# Side-chain variants of a minibinder against a phage protein

## The starting complex

The starting design is a 91-residue minibinder, built largely of β-strands and modelled against a phage protein, or possibly one domain of it.

Target sequence: MSQDLLQVIKKAAMDAVETSNPMMIAFGTIESLNPLVVYIEQKASFDEFFLIQTETFKRYTDKKIGDKLVLIRMQGGQQYLILDRM

Starting binder sequence: SSRYRLRITARRDGDEVEVTVIRTNLDPSDDDPSSAMVRVRLPLGDVIRIRMPVGKFKNGERRTVSIDIQITKDDLPDGSLTIEIPLTVPN

Predicted structure:
């Protein structure tokens, strides 16, 4: 492992304990399409691996970059459910 | 075991840095697809914790790798940095 790698990675852990990660309403903006990337809560962008899409949302043919979305951050924090456009 | 490559890319923009972490599954399957991406923008010198799900679903969730990353000005002499890390997760 190079010295540069060690300098920028300060800690790595498997299965770190979360004290709380409740289900929460979140808001986001479509950052890209094909692949879908959503910028959530003015903090981070996530690709489709982190997103659960409803069939209703998938069937919209007029999705655009900049569209506002209502999401639910699922318990555990590993995924966001896209409820709909705002 | 499941084998991954983590690619960490940092790009400087003034006093901020954009950090992109891409996890690539080297043995993809239907329940663990080939890639996942998280991107965060933060001030230079701040620490960010990136949590990346890995492994197969068990009991409605995946295991998590947490990586604390700190990028300073000295880490980016040319304004950007790319690191690749191999990662093997036991079954």
């Amino acid at each position: 492992m190079s010295q540069d790698l060690l300098q920028v990675i300060k800690k790595a852990a498997m299965d770190a304990v979360e004290t709380s990660n409740p289900m929460m309403i979140a808001f986001g903006t479509i950052e890209s399409l094909n692949p879908l990337v959503v910028y959530i809560e003015q903090k981070a962008s996530f690709d489709e691996f982190f997103l659960i899409q409803t069939e209703t949302f998938k069937r919209y043919t007029d999705k655009k970059i900049g569209d506002k979305l209502v999401l639910i951050r699922m318990q555990g924090g590993q995924q966001y459910l896209i409820l709909d456009r705002m | 075991s499941s084998r991954y490559r983590l690619r960490i890319t940092a790009r400087r923009d003034g006093d901020e840095v954009e950090v992109t972490v891409i996890r690539t599954n080297l043995d993809p399957s239907d329940d663990d697809p080939s890639s996942a991406m998280v991107r965060v923008r933060l001030p230079l010198g701040d620490v960010i914790r990136i949590r990346m799900p890995v492994g197969k679903f068990k009991n409605g969730e995946r295991r998590t790798v947490s990586i604390d990353i700190q990028i300073t000005k000295d880490d980016l002499p040319d304004g950007s940095l790319t690191i690749e890390i191999p990662l093997t997760v036991p079954n």

All structures and binding changes described here come from computation, not from laboratory measurement. Target residues are labelled as such, and all others belong to the binder.

Strand 3 of the binder forms backbone hydrogen bonds from M37 to target D47 and from R39 to target S45, and R39 also makes a salt bridge with target E31. A36, V38, M52 and P53 gather around an aromatic patch formed by target F46, F49 and F50. Strand 5 runs along the target's N-terminal segment, from V8 to D15. Each variant is compared with its parent, the best design up to that point.

## Strands 3 and 4 and the periphery

V40Y/M52S/K56Y is a predicted gain for binding. V40 only grazes target K43 and A44, whereas the larger Y40 rests against target A44. S52 gives up the methionine's contact with target F50, and Y56 brushes target F49. The binder also repositions, so that F57 packs against target F49, R62 hydrogen-bonds to that residue's backbone, and T64 packs against target Q78. R23 and P53 lose their packing on target F49, and R49 leaves the like-charged target K11. The gain may reflect this new fit as much as any one side chain. The variant becomes the parent.

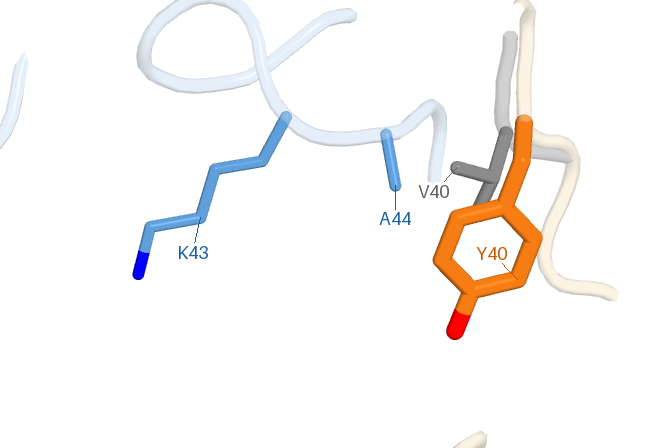
V40Y beside target K43 and A44, with the old side chain gray, the new one orange and target residues blue. Each close-up shows one of several predicted models, with close polar atoms joined by dashes; some don't hold up in repeat predictions, and the text doesn't count them.

T9E/R49N/K58L seems, in the model, to help binding. None of these positions touches the target steadily before or after mutation. The pose moves again, shedding contacts of V65 and L87 with target M14 and of I83 with target I9. The binder's net charge becomes more negative, but the contacts do not explain the improvement. All three mutations are carried forward.

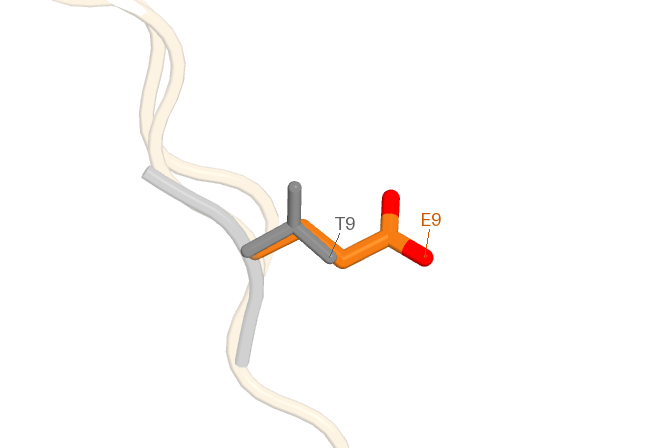
T9E, with no target residue close enough to be drawn.

## The aromatic patch

With S35K/Y56H/R62K, the binder is predicted to bind much less readily. K35 and H56 stay at the margin of the interface, like the residues they replace. K62 keeps both the packing and the hydrogen bond with target F49 and additionally reaches target Q79. The pose shifts and picks up contacts with target M14 and D15, so no lost interaction obviously accounts for the drop.

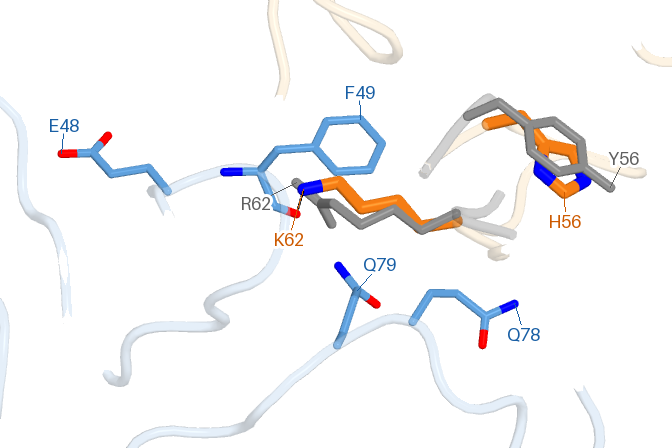
R62K and Y56H near target E48, F49, Q78 and Q79, with the old binder laid onto the new pose.

V38L/G55Y/F57Y is computed to weaken binding greatly, and no reliable pose emerges. In the parent, V38 sits against target F46 and F50, G55 lightly touches target F49 and F50, and F57 packs against target F49. Every replacement is larger, so crowding at the patch is a plausible cause.

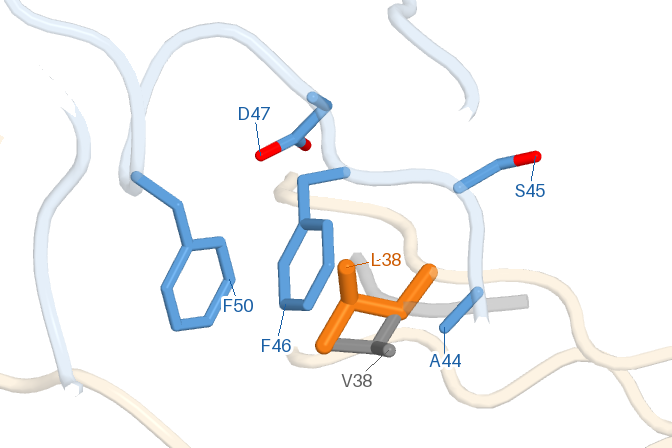
V38L near target A44, S45, F46, D47 and F50, with the variant laid onto the parent's pose.

For P53A/F57H/T64A, the model expects binding to fall. A53 still meets target F50 and H57 still meets target F49, though with smaller or more polar side chains. A64 stays against target Q78 but lacks the hydroxyl for threonine's hydrogen bond. Either the missing bond or poorer nonpolar packing could be responsible.

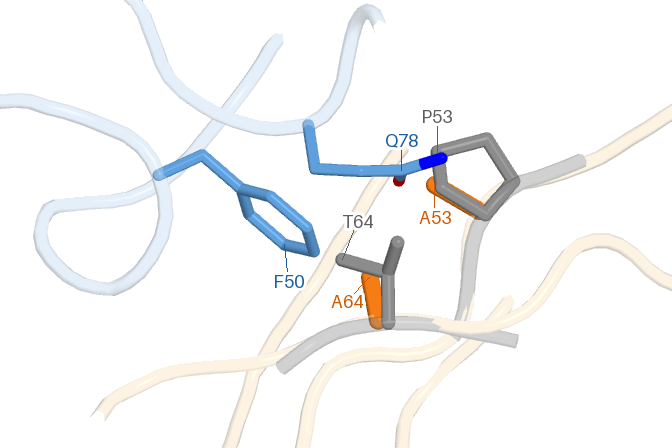
T64A and P53A near target F50 and Q78, with the old binder laid onto the new pose.

V38S/Y56K/R63Y is a large predicted loss, leaving the binder's placement uncertain. Y56 and R63 only skim target F49 in the parent, while V38 is well engaged with target F46 and F50. Serine is a small, polar partner for those rings. Together with the V38L variant, this suggests that valine's size and shape matter, although neither mutation is tested alone.

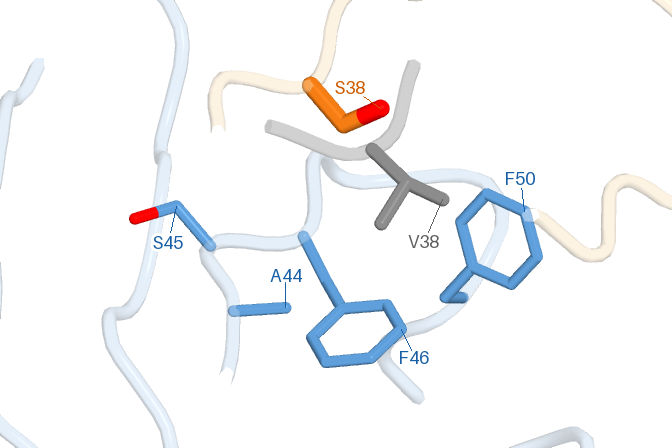
V38S near target A44, S45, F46 and F50, with the variant laid onto the parent's pose.

R23N/A36S/Y40H appears to hurt modelled binding badly. N23 loses arginine's faint contact with target F49. S36 remains against target F49 and F50, and H40 against target A44, but both are more polar than before and may be costly to bury. The pose shifts, and new contacts from R51 to target D15 and from I83 to target V8 do not compensate.

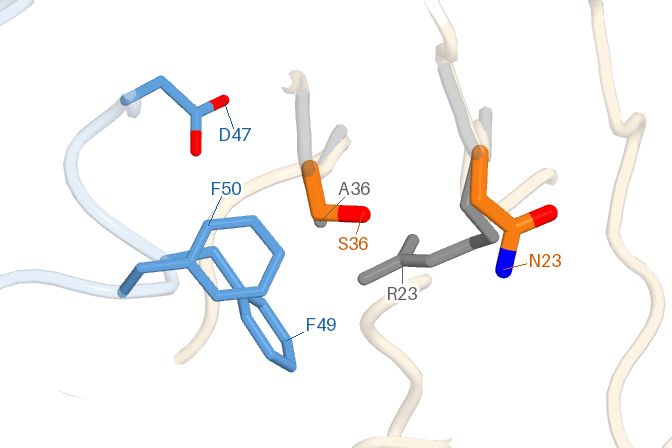
A36S and R23N near target D47, F49 and F50, with the old binder laid onto the new pose.

Carrying R23Y/F57M/R63M, the binder is expected to engage the target far less readily. Y23 makes no steady contact, M63 grazes target F49 as arginine does, and S66 gains a hydrogen bond to target Q78. M57 still packs against target F49, but a flexible chain may be a poor substitute for an aromatic ring. Removing two arginines could also contribute.

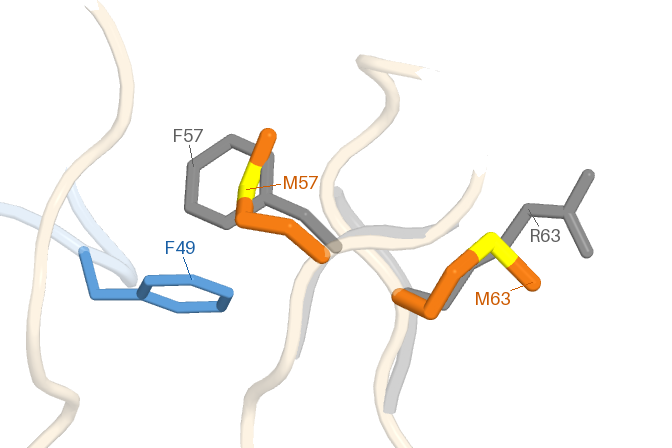
F57M and R63M beside target F49, with the old binder laid onto the new pose.

In the calculations, P53G/F57N/R63Q weakens binding sharply. Firm contacts of P53 with target F50 and of F57 with target F49 dwindle to glancing ones, while position 63 stays peripheral. The binder shifts, bringing I85 against target I9. Stripping nonpolar surface from both rings is the likeliest explanation.

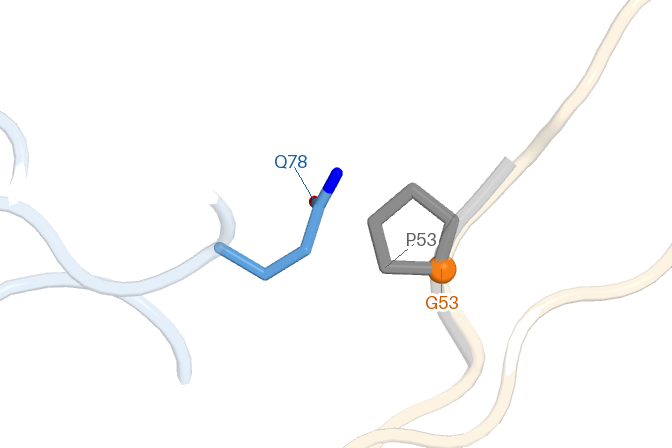
P53G near target Q78, with the old binder laid onto the new pose.

## The strand 3 edge and its neighbours

For P33Y/M37L/I83R, binding is predicted to rise. Positions 33 and 83 have no steady target contact in either design. L37 preserves the backbone hydrogen bonds and packing with target D47, while giving up methionine's contact with target V37. Leucine's lower flexibility might help, but the contacts offer no clear reason for the gain. This variant is the new parent.

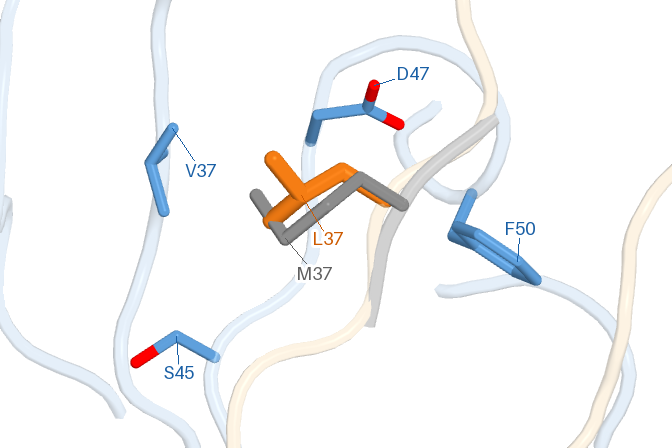
M37L beside target V37, S45, D47 and F50.

A36I/Y40W/R63D amounts to a severe computed loss, with no dependable pose. Isoleucine may not fit where A36 lies against target F49 and F50, and tryptophan adds bulk where Y40 meets target A44. D63 reverses a charge at the rim near target F49. Their separate effects cannot be resolved.

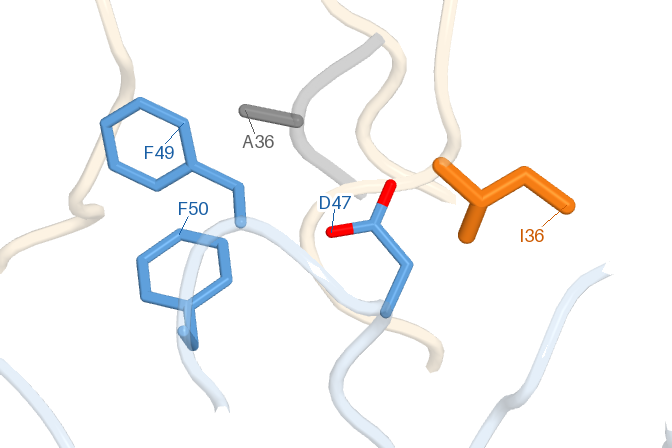
A36I near target D47, F49 and F50, with the variant laid onto the parent's pose.

R23E/L37F/Y56R seems very harmful to predicted binding. F37 keeps the backbone pairing with target D47 and reaches target V37, and Y33 now packs against target F49. However, E23 loses touch with target F49, R56 only brushes it, and R62 no longer hydrogen-bonds to its backbone. That lost bond and the altered charges around the patch are possible causes.

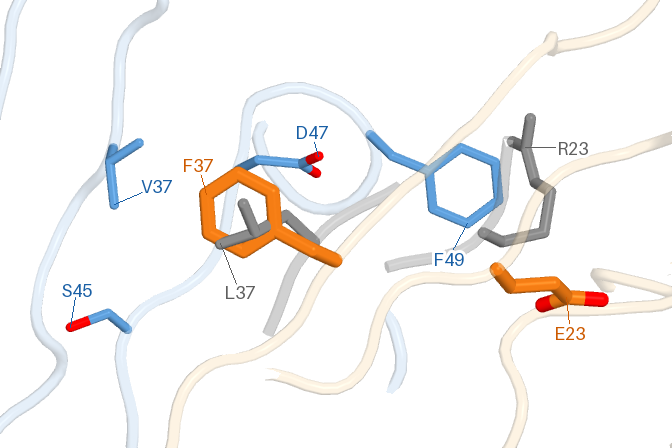
L37F and R23E near target V37, S45, D47 and F49.

With Y40M/F57L/R63H, the modelled binder binds less readily. M40 only grazes target K43 and A44, much like the original valine. L57 retains contact with target F49, and H63 stays marginal. Y33 gains packing on target F49 and R62 a hydrogen bond to the backbone of target L51. The decline is consistent with a preference for aromatic rings at positions 40 and 57.

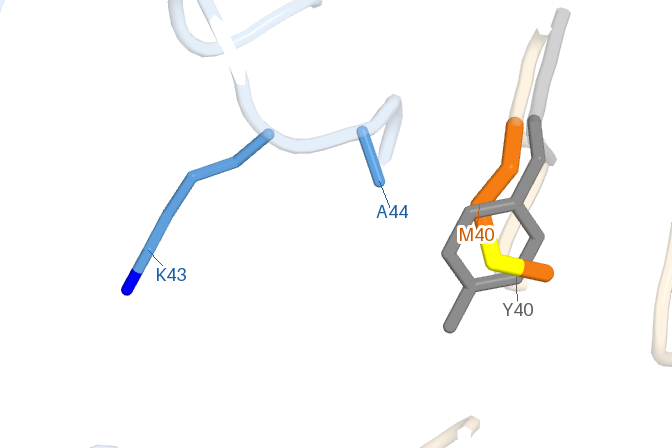
Y40M beside target K43 and A44.

S35K/L37W/Y56I is computed to leave binding essentially unchanged. W37 keeps the backbone pairing and spreads across target V37, S45 and D47, while K35 and I56 remain peripheral. Y33 gains target E48 and F49, and T64 gains target F50, but A36 loses target F50. These changes may offset one another, and the parent is retained.

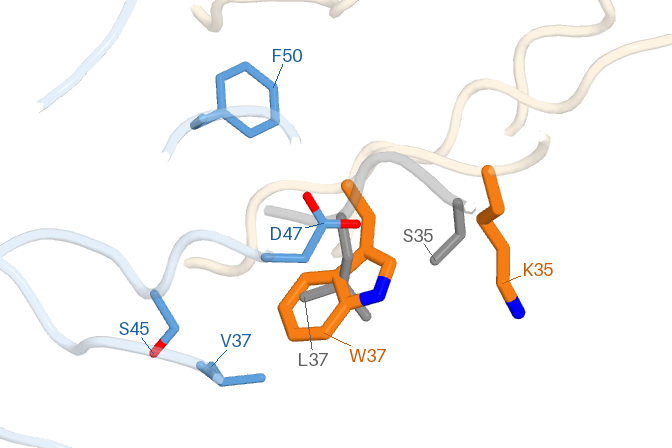
L37W and S35K near target V37, S45, D47 and F50.

For L37M/P53Y/R62L, the model expects a steep fall in binding. M37 recovers the contact with target V37. As the pose shifts, Y53 packs against target Q78 rather than target F50. L62 lies against target F49 and Q79 but cannot donate arginine's hydrogen bond. The loss of two interactions at the patch probably contributes.

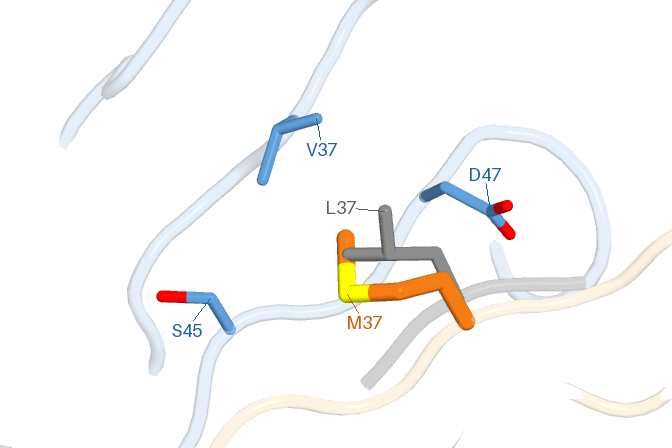
L37M beside target V37, S45 and D47.

S35E/L37Q/T64I is a major loss for predicted binding. Q37 maintains the contacts with target D47, but E35 places a negative charge near that aspartate. I64 extends threonine's packing on target Q78 to target F49, F50 and Q79. The pose shifts, with Y33 meeting target F49 and R39 packing against target S45. Charge repulsion or crowding may outweigh the added contacts.

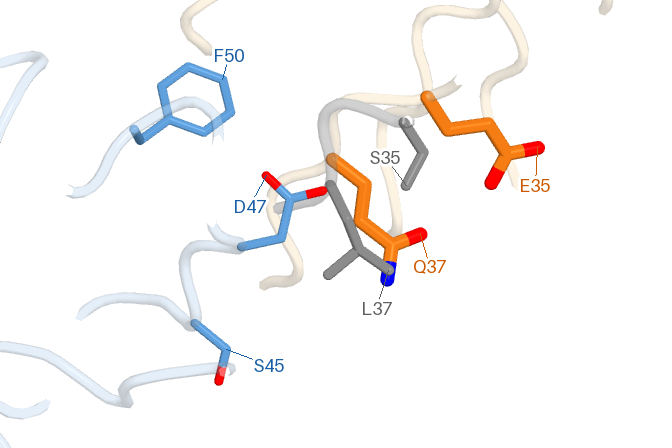
L37Q and S35E near target S45, D47 and F50.

S35R/L37M/R62L appears to hurt computed binding. R35 only skims target D47 and F49, M37 again reaches target V37, and Y33 packs against target F49. L62 again keeps its packing but forfeits the hydrogen bond. The decline is smaller than with L37M/P53Y/R62L, suggesting that P53Y adds a penalty, although R35 could instead soften the loss here.

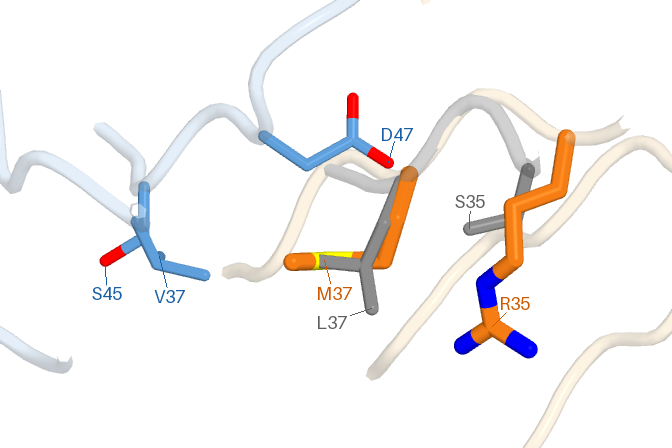
L37M and S35R near target V37, S45 and D47.

## The final complex

The best design combines V40Y/M52S/K56Y, T9E/R49N/K58L and P33Y/M37L/I83R. It is predicted to bind far better than the starting design, through a confidently modelled interface.

Final binder sequence: SSRYRLRIEARRDGDEVEVTVIRTNLDPSDDDYSSALVRYRLPLGDVINIRSPVGYFLNGERRTVSIDIQITKDDLPDGSLTREIPLTVPN

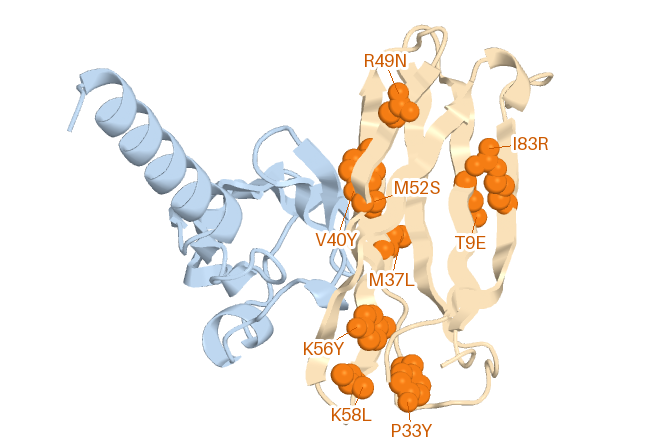
The final complex, with the target pale blue, the binder pale orange and side chains that differ from the start as orange spheres.

## What the target favors

The predictions favor a paired strand edge beside closely fitted nonpolar packing. The starting contacts with the target's N-terminal segment are absent from the final interface. Because mutations always come in groups, the preferences at single positions remain inferences.

Along strand 3, L37 and R39 pair with the backbone of target D47 and S45, and R39 supplies a positive charge for target E31. Position 37 keeps its backbone bonds with varied side chains, even tryptophan, while tyrosine at position 40 covers target A44.

At the aromatic patch, the predictions favor small A36 against target F49 and F50, compact V38 against target F46 and F50, P53 against target F50, and the ring of F57 against target F49. R62 adds packing and a hydrogen bond at target F49, and T64 rests against target Q78.

The changes to avoid are added bulk or polarity at positions 36 and 38, replacement of P53 or F57, and loss of the hydrogen-bond donor at position 62. Variants that replace R23 or R63 also fare poorly, despite the faint contacts of these residues. Additional contacts alone do not reliably improve predicted binding.